# A nanobody against an Amycolatopsis anti-sigma factor antagonist

The target was an anti-sigma factor antagonist from Amycolatopsis, possibly a single domain of it: MTGVPLLGPDPDEPLAGPREDLVVSVRAIEGAQVLTVEGTVDIRTAARLSEAVTEVMARRPARVVIDLTAVDFLASAGLHVLLVAQHAAGEHTLLRVVATGPSLRSLSLTALDEVLAVYPTLSDATGS

The starting nanobody, numbered sequentially rather than by an antibody scheme, was: EVQLVESGGGLVQAGGSLRLSCVASGIMTDDQAYAWYRQPPGNERDWVATIYNDFTHEADSVKGRFTVSRDNAKNTLYLQMNSLEPEDTATYYCWDFDNDIWGQGTLVTVSS

Computed backbone of the complex, before any changes:
Amino acid sequence: MTGVPLLGPDPDEPLAGPREDLVVSVRAIEGAQVLTVEGTVDIRTAARLSEAVTEVMARRPARVVIDLTAVDFLASAGLHVLLVAQHAAGEHTLLRVVATGPSLRSLSLTALDEVLAVYPTLSDATGS
Amino acid sequence: EVQLVESGGGLVQAGGSLRLSCVASGIMTDDQAYAWYRQPPGNERDWVATIYNDFTHEADSVKGRFTVSRDNAKNTLYLQMNSLEPEDTATYYCWDFDNDIWGQGTLVTVSS
């Protein structure tokens, strides 16, 4: 669901928790920093993804994996974050992207899957 | 409400050049991604080029010959096509990625 809160209060409906239109979590897996992205990446949420990627890249890890398999919608603002990430990775950090469904469709229709190293599963992206 | 209209297609000899235009009815900003696709006769649509902000990416088959650009003040996306070959014959479409809107297409025919 996009990050728009409920339209008008419903007295029988509990207040929504923290913003849940984008969740980014980071974990280390054997020499890789894995960012798991859930929800919608668009102009309203891309800054949160960009901040997380920037923090990870500042550590100069050997590998970064951005897992987009739980992304419901990937707009151009999200594609831009991935391109900036690829530039920031340079020759020091190996950047890999995991994408299926909606996220893979967005990458394929813009042909950014030819610019980024895209994998169908997290295990493929973390392998060898 | 938002519409994209391509123009600039036509008949051109091999080796020639054309510049296609795509005018958006809405405001065009650097925060929007646009692409050109083409559909050769009897075939599926193939990606040609993408532009977002200062980033551009062209298909290998047209790299060095085609350049995508835009002029936000004119709400216009361009495709400069040089060194045209008969294999470039197709209907060319512009596409607004974020709104999933296609133009109606402009036909380019390259004669040998």

All structures and binding effects described here were inferred by computation, not observed in experiments.

## CDR2 and CDR3 around the target's Thr110

Mutating the binder's threonine 50 to valine was predicted to reduce affinity compared with the reference, the best design so far, which at this point was the starting sequence. Thr50, in CDR2, packed against the target's Thr110 and hydrogen-bonded to its backbone. Valine has nearly the same shape but no hydroxyl, so the missing hydrogen bond was a likely cause, although the variant could not be placed reliably on the target.

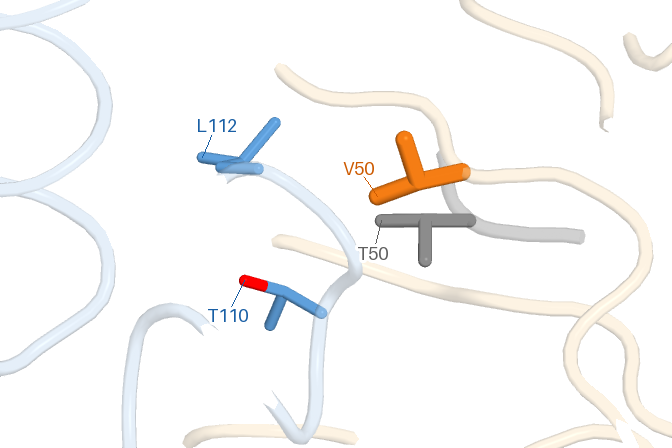
Threonine 50 to valine near the target's Thr110 and Leu112, with the old side chain in gray, the new one in orange and target residues in blue. Dashes in these pictures mark polar contacts in a single prediction; the discussion ignores those that don't recur across predictions.

Phenylalanine 97 to glutamate, in CDR3, was flagged for a possible large loss of affinity. The Phe97 ring lay among the target's Ala75, Ser76, Leu79, Ser106 and Thr110. The variant's binding geometry was uncertain, but a carboxylate there would probably have to shed water with no opposite charge to compensate.

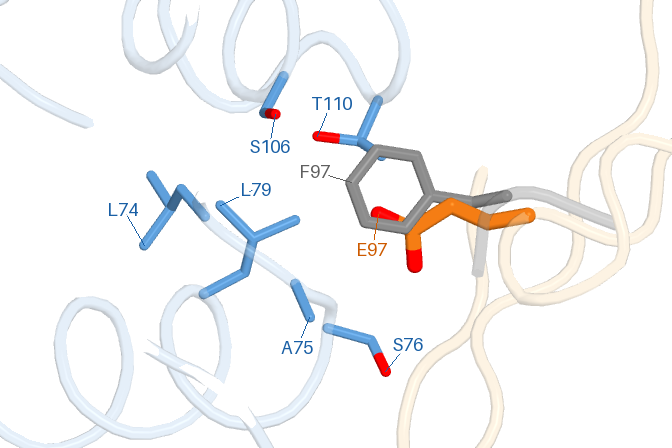
Phenylalanine 97 to glutamate, with the target's Ala75, Ser76, Leu79, Ser106 and Thr110.

The phenylalanine 97 to arginine variant also showed a large computed loss in affinity. It too lacked a dependable model of the complex. Since both signs of charge fared badly, this uncharged patch seemed poorly suited to a flexible, charged side chain in place of a ring.

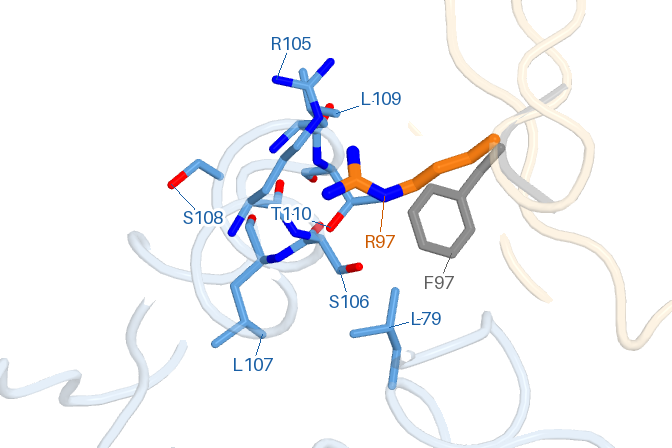
Phenylalanine 97 to arginine, laid onto the earlier design's pose near the target's Leu79, Arg105, Ser106 and Thr110.

## CDR2 along the target's helices

Phenylalanine 55 to asparagine yielded a much looser predicted binder. Phe55 rested on the target's Leu83, Leu112 and Val115, a hydrophobic patch formed by helical residues. How the variant would sit was unresolved, but a small polar amide would be expected to cover those side chains poorly.

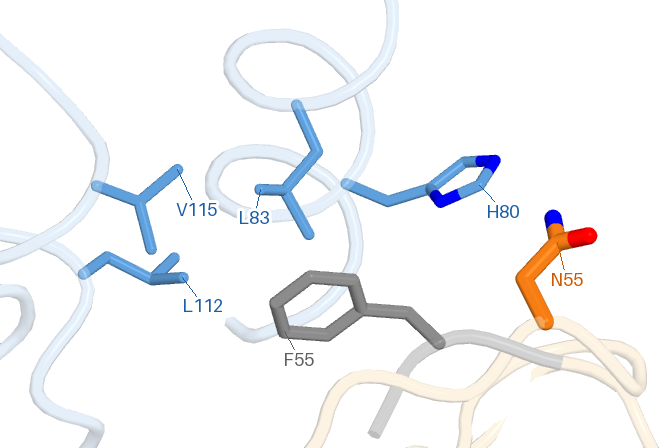
Phenylalanine 55 to asparagine, with the target's His80, Leu83, Leu112 and Val115.

With asparagine 53 to histidine and phenylalanine 55 to valine together, the binder was modelled to bind far more weakly than the reference. Asn53 had only grazed the target's His80, whereas Phe55 had covered the hydrophobic patch. Valine is nonpolar but short, and may have failed to span it. Without a trustworthy structure or either mutation alone, the loss could not be apportioned.

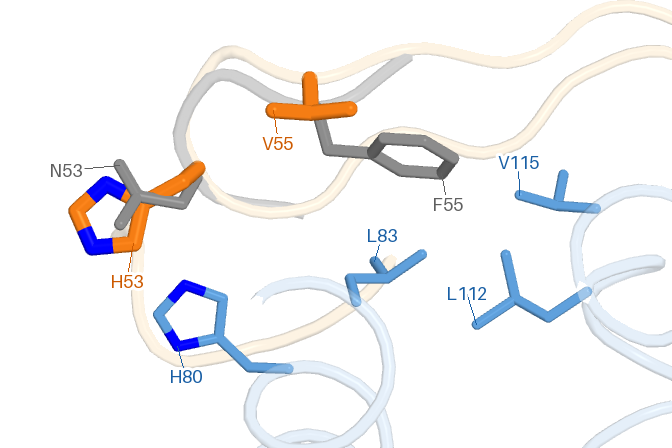
Asparagine 53 to histidine and phenylalanine 55 to valine, laid onto the earlier design's pose by the target's His80, Leu83, Leu112 and Val115.

For the variant combining tyrosine 52 to glutamine with phenylalanine 55 to leucine, binding was expected to be weaker than the reference's. Tyr52 had leaned on the target's Ser76 and His80, so this pair removed two aromatic rings from the interface, leaving a flexible amide and a smaller hydrophobic group. Their new contacts could not be established.

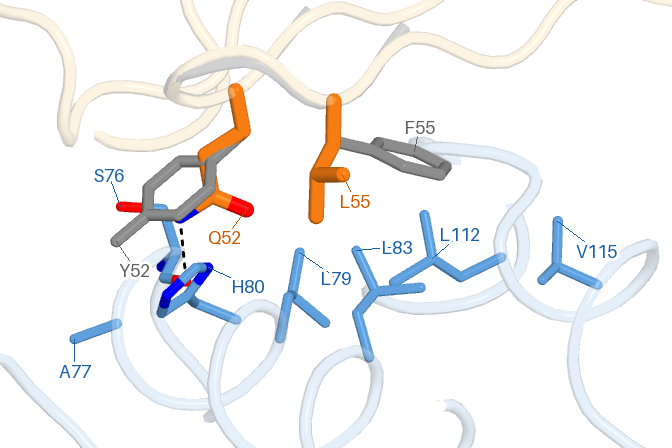
Tyrosine 52 to glutamine and phenylalanine 55 to leucine, with the target's Ser76, His80, Leu83, Leu112 and Val115.

Tyrosine 52 to glutamate, paired with histidine 57 to phenylalanine, was predicted to reduce affinity sharply. His57 had packed against the target's Ala111 and Val115 and hydrogen-bonded to Glu114, a bond that the phenylalanine side chain cannot make. Glutamate meanwhile brought a charge close to the target's Leu79 and Leu83. Either might have been costly, and no reliable arrangement emerged to distinguish them.

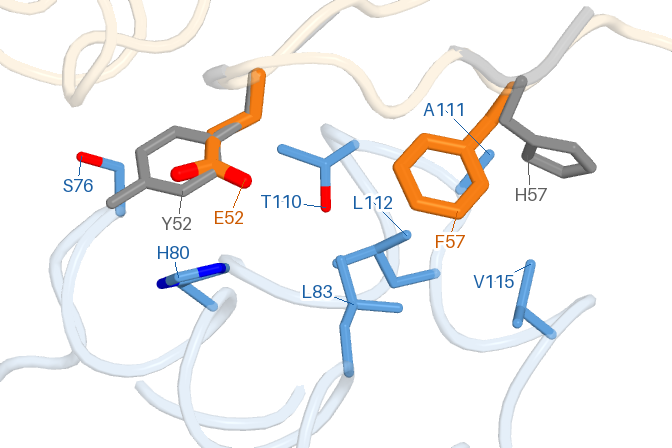
Tyrosine 52 to glutamate and histidine 57 to phenylalanine, laid onto the earlier design's pose near the target's Ser76, His80, Ala111 and Val115.

Phenylalanine 55 to leucine on its own was flagged for a possible affinity loss. Its placement was uncertain, but the drop resembled that of the earlier pair containing it, so Gln52 was not needed to explain that result. Leucine cost less than asparagine, suggesting that the target's Leu83, Leu112 and Val115 favored both nonpolar character and the breadth of a ring.

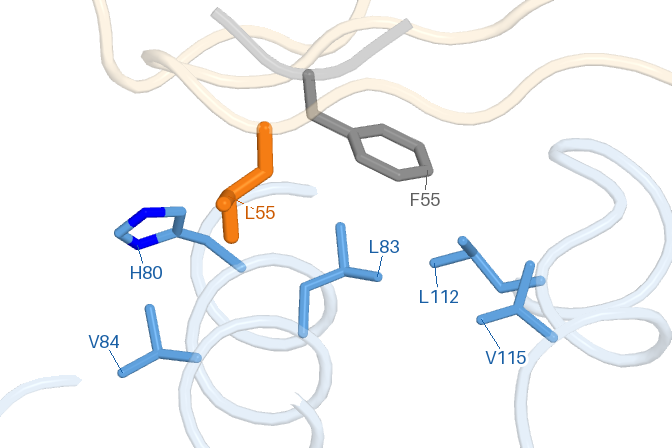
Phenylalanine 55 to leucine, with the target's Leu83, Val84, Leu112 and Val115.

## CDR3 and CDR1 beside the target's Ser76

The phenylalanine 97 to alanine variant showed a computed loss in affinity, milder than with glutamate or arginine. A methyl group could hardly reproduce the ring's packing between the target's Leu79 and Thr110. Although the complex was again poorly defined, the comparison suggested that leaving this space empty cost less than putting a charged chain in it.

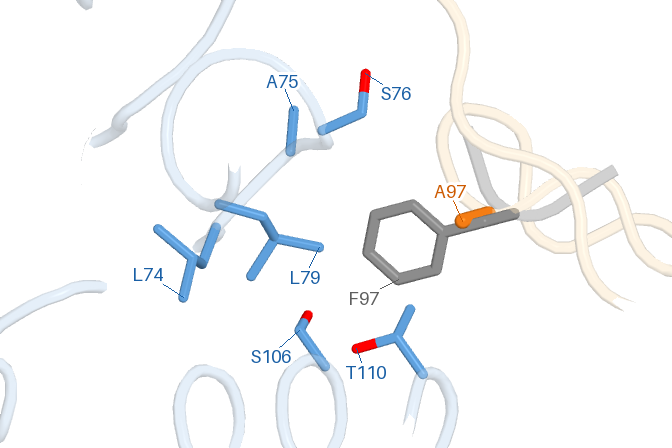
Phenylalanine 97 to alanine, with the target's Ala75, Ser76, Leu79, Ser106 and Thr110.

Aspartate 31 to leucine with alanine 33 to glutamine, both in CDR1, gave a far looser predicted binder. Asp31 had hydrogen-bonded through its backbone to the target's Ser76, which Ala33 only brushed. Leucine retains that backbone, so the old contacts did not explain the loss. Crowding by glutamine was one possibility, but the mutations were not separated and the variant's position was uncertain.

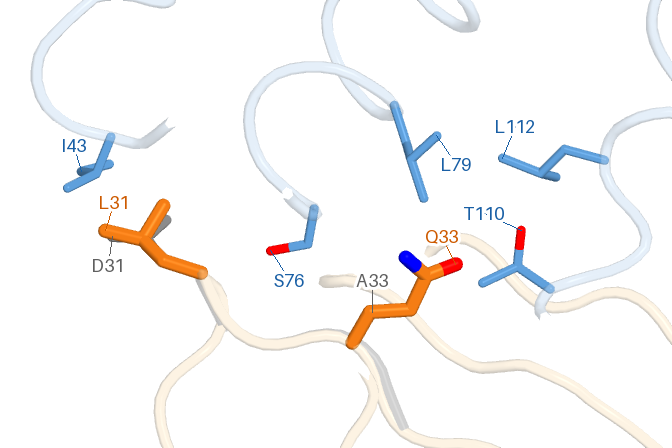
Aspartate 31 to leucine and alanine 33 to glutamine, laid onto the earlier design's pose near the target's Ile43, Ser76, Leu79 and Thr110.

With alanine 33 to threonine, the binder was modelled to bind much more strongly than the reference. Where alanine had made only glancing contact, Thr33 hydrogen-bonded to the target's Ser76 through both backbone and side chain. The binder's Asp31 gave up its backbone bond to Ser76, and Phe97 stopped packing against that serine. A small hydroxyl-bearing residue plausibly suited this close approach, though the local rearrangement may also have contributed. This variant became the reference.

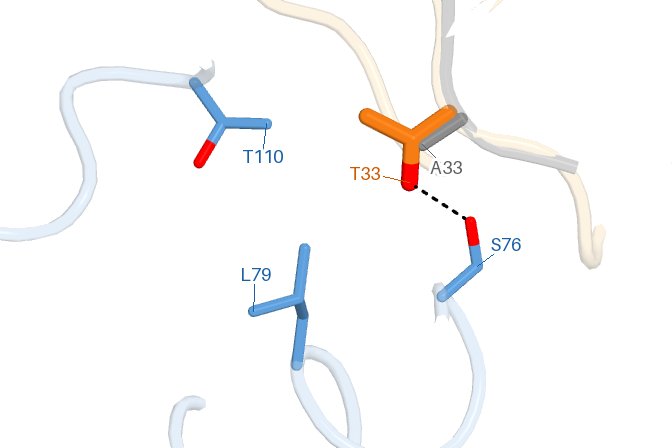
Alanine 33 to threonine, with the target's Ser76, Leu79 and Thr110.

## CDR2 and the neighboring loops

For glutamate 58 to tyrosine, binding was expected to be on par with the reference's. Neither side chain at this CDR2 position kept a steady contact with the target, which probably explained why such a different chemistry mattered so little. Glu58 was retained.

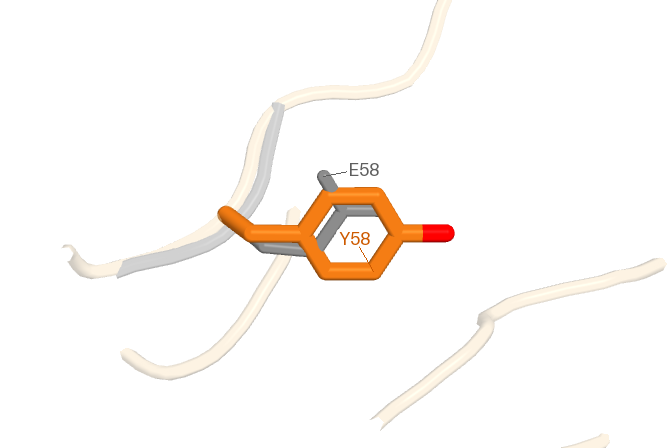
Glutamate 58 to tyrosine, with no target residue close enough to be drawn.

Tyrosine 52 to serine was predicted to enhance affinity. Serine gave up the ring's packing on the target's Ser76 and His80 and only skimmed Leu83, but the binder's neighboring Asn53 now settled against His80. The bulky tyrosine may have kept the loop from fitting closely, a reminder that a residue can make contacts without being the best occupant. Ser52 joined Thr33 in the reference.

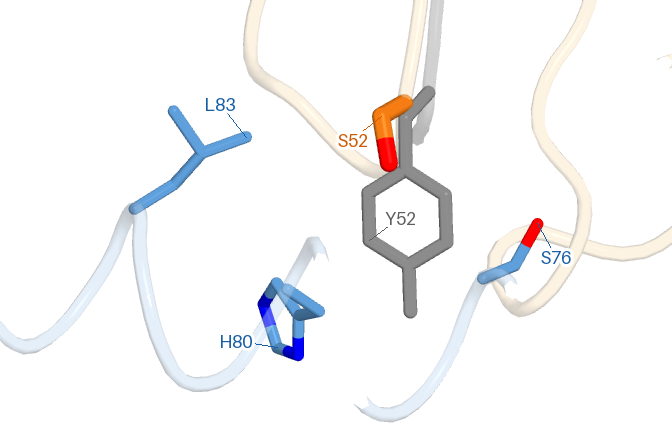
Tyrosine 52 to serine, with the target's Ser76, His80 and Leu83.

Aspartate 31 to glutamate, together with tryptophan 95 to arginine, was flagged for a possible large affinity loss. Position 31 remained marginal, lightly touching the target's Ile43 and Ser76 before and after. In CDR3, Trp95 had packed against the target's Leu109, which arginine scarcely reached, although the binder's Phe97 picked up contact with it. Trading an indole for a charge beside a leucine was the likelier cause, but neither mutation was tested alone.

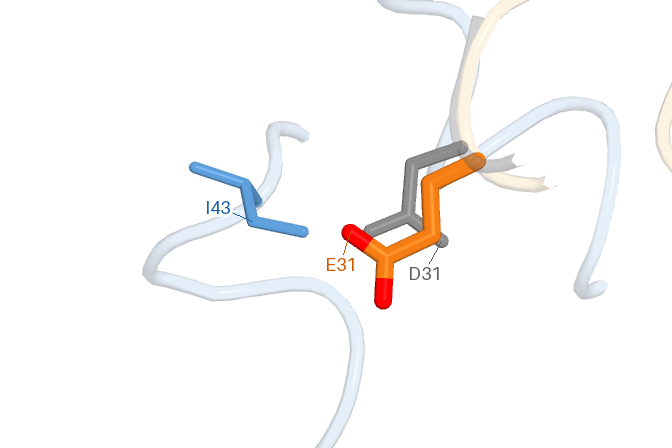
Aspartate 31 to glutamate, with the target's Ile43.

The threonine 50 to serine variant showed a large computed loss in affinity. Serine kept a hydroxyl that could bond to the backbone of the target's Thr110 but lacked threonine's methyl group, and no dependable structure was obtained. Taken with the valine result on the starting design, this suggested that the site needed both the hydroxyl and the branched shape that packs and orients it.

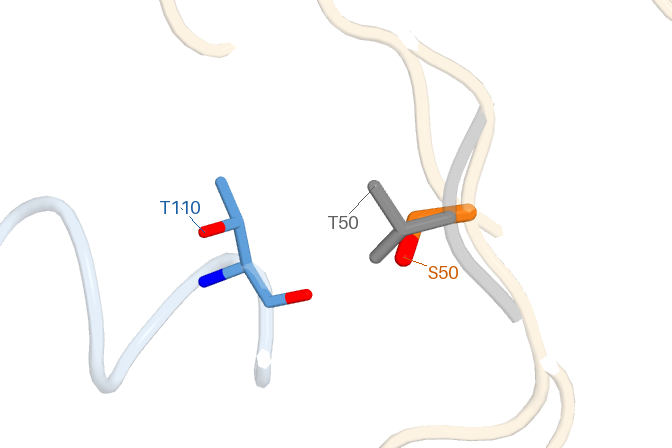
Threonine 50 to serine, laid onto the earlier design's pose beside the target's Thr110.

Serine 52 to leucine with asparagine 53 to phenylalanine yielded a tighter predicted binder. Leu52 packed against the target's Leu79 and His80, whereas serine had only skimmed Leu83. Phe53 kept contact with His80 but gave up the hydrogen bond that Asn53 made to it in the reference. Added nonpolar coverage of this helix apparently outweighed that bond, though the credit belonged to the pair. Both mutations were carried forward.

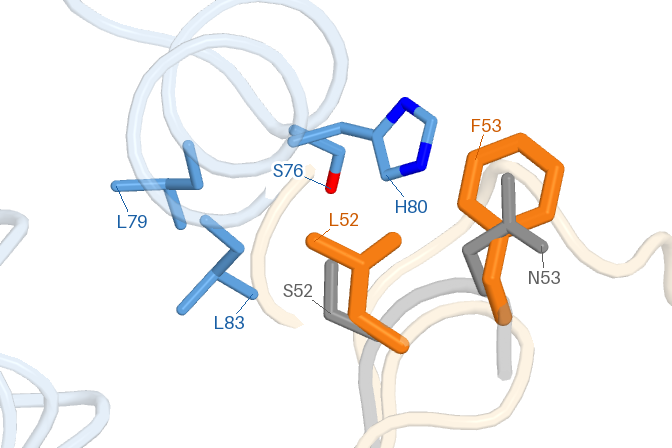
Serine 52 to leucine and asparagine 53 to phenylalanine, with the target's Ser76, Leu79, His80 and Leu83.

## Side chains near the target's Leu79 and His80

With phenylalanine 53 to tyrosine and phenylalanine 97 to histidine, the binder was modelled to bind about as strongly as the reference. Tyr53 still lay against the target's His80. His97 preserved the packing on the target's Ala75, Leu79, Ser106 and Thr110 and added a hydrogen bond to Ser106.

Elsewhere, the binder's Trp95 reached the target's Thr110, its Asp98 reached Ala75, and its Asp100 formed a salt bridge with Arg105, while its His57 lost packing on Glu114. These changes brought no net predicted gain, and the pair was not adopted. Keeping a flat ring may explain why histidine, in this pairing, was tolerated where earlier replacements of Phe97 were not.

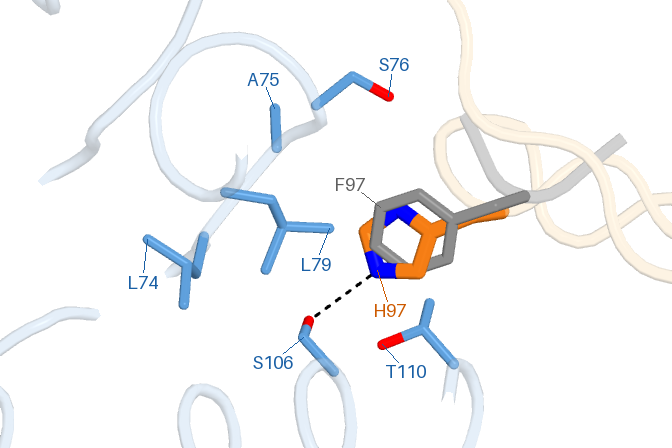
Phenylalanine 97 to histidine, with the target's Ala75, Ser76, Leu79, Ser106 and Thr110.

For threonine 33 to valine, binding was expected to match the reference's. Val33 kept the backbone hydrogen bond to the target's Ser76 and exchanged the side-chain bond for packing on Ser76 and Thr110. The hydroxyl therefore seemed dispensable in this design, unlike the one at position 50 in the starting sequence. Thr33 stayed.

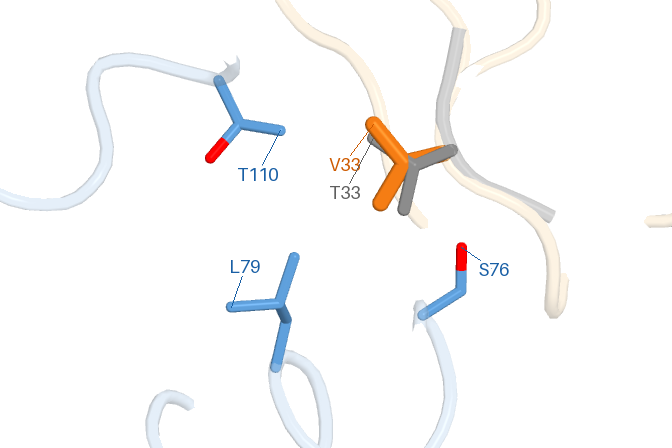
Threonine 33 to valine, with the target's Ser76, Leu79 and Thr110.

Threonine 33 to alanine was predicted to preserve affinity. Ala33 held the backbone bond to the target's Ser76, which it had not made in the starting design, and the binder's Phe97 regained its packing on that serine. Undoing a once strongly favorable mutation thus cost little, perhaps because the remodelled CDR2 now held the backbone in place without threonine's help. The reference was left unchanged.

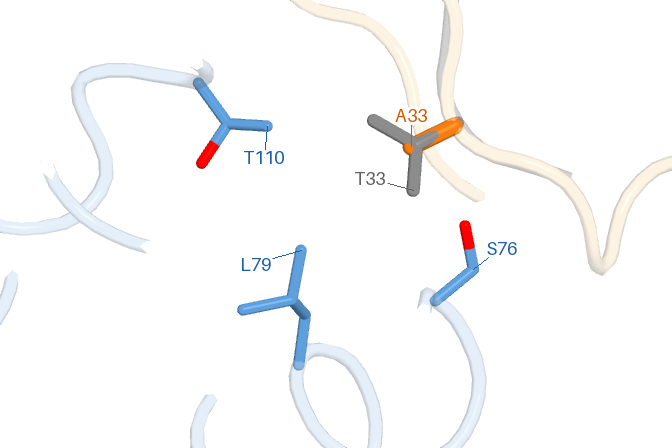
Threonine 33 to alanine, with the target's Ser76, Leu79 and Thr110.

## What the target wants from a binder

The best design carried alanine 33 to threonine, tyrosine 52 to leucine and asparagine 53 to phenylalanine. It had a confidently modelled interface and was predicted to bind far better than the starting nanobody.

Its sequence was: EVQLVESGGGLVQAGGSLRLSCVASGIMTDDQTYAWYRQPPGNERDWVATILFDFTHEADSVKGRFTVSRDNAKNTLYLQMNSLEPEDTATYYCWDFDNDIWGQGTLVTVSS

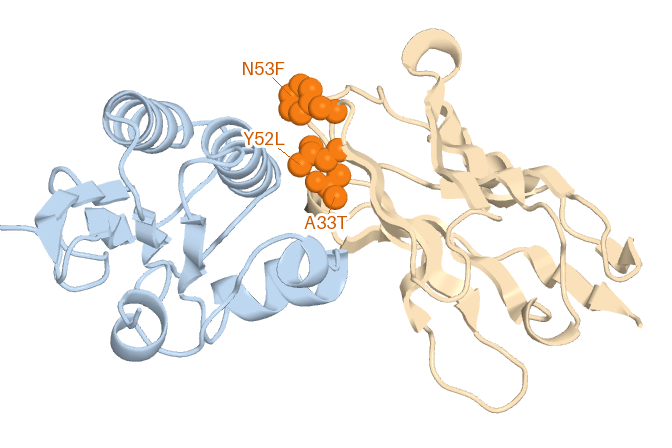
The final complex, with the target in pale blue, the binder in pale orange and the side chains that differ from the start as orange spheres.

The predictions favored broad, mostly nonpolar coverage of the target's helices. That meant phenylalanine at binder position 55 over Leu83, Leu112 and Val115, and a ring at 97 among Ala75, Leu79, Ser106 and Thr110. Against the target's Leu79 and His80, they favored leucine at 52 paired with an aromatic residue at 53. Trp95 on the target's Leu109 and His57 by its Glu114 also looked worth keeping, although each was changed only as part of a pair.

Among polar contacts, the models favored threonine specifically at binder position 50, against the target's Thr110. Position 33 suited a small residue whose backbone could bond to the target's Ser76, with threonine, valine and alanine comparable once CDR2 had changed. The binder's Tyr37, Trp47 and Asp98 contacted the target's Leu109, Ala111 and Ser76, respectively, but were never varied.

The predictions argued against charged chains or alanine at 97, smaller side chains at 55, and even conservative replacements at 50. More tentatively, they disfavored long polar residues at 33 and charges at 52 or 95, while position 58, away from the target, offered no predicted gain.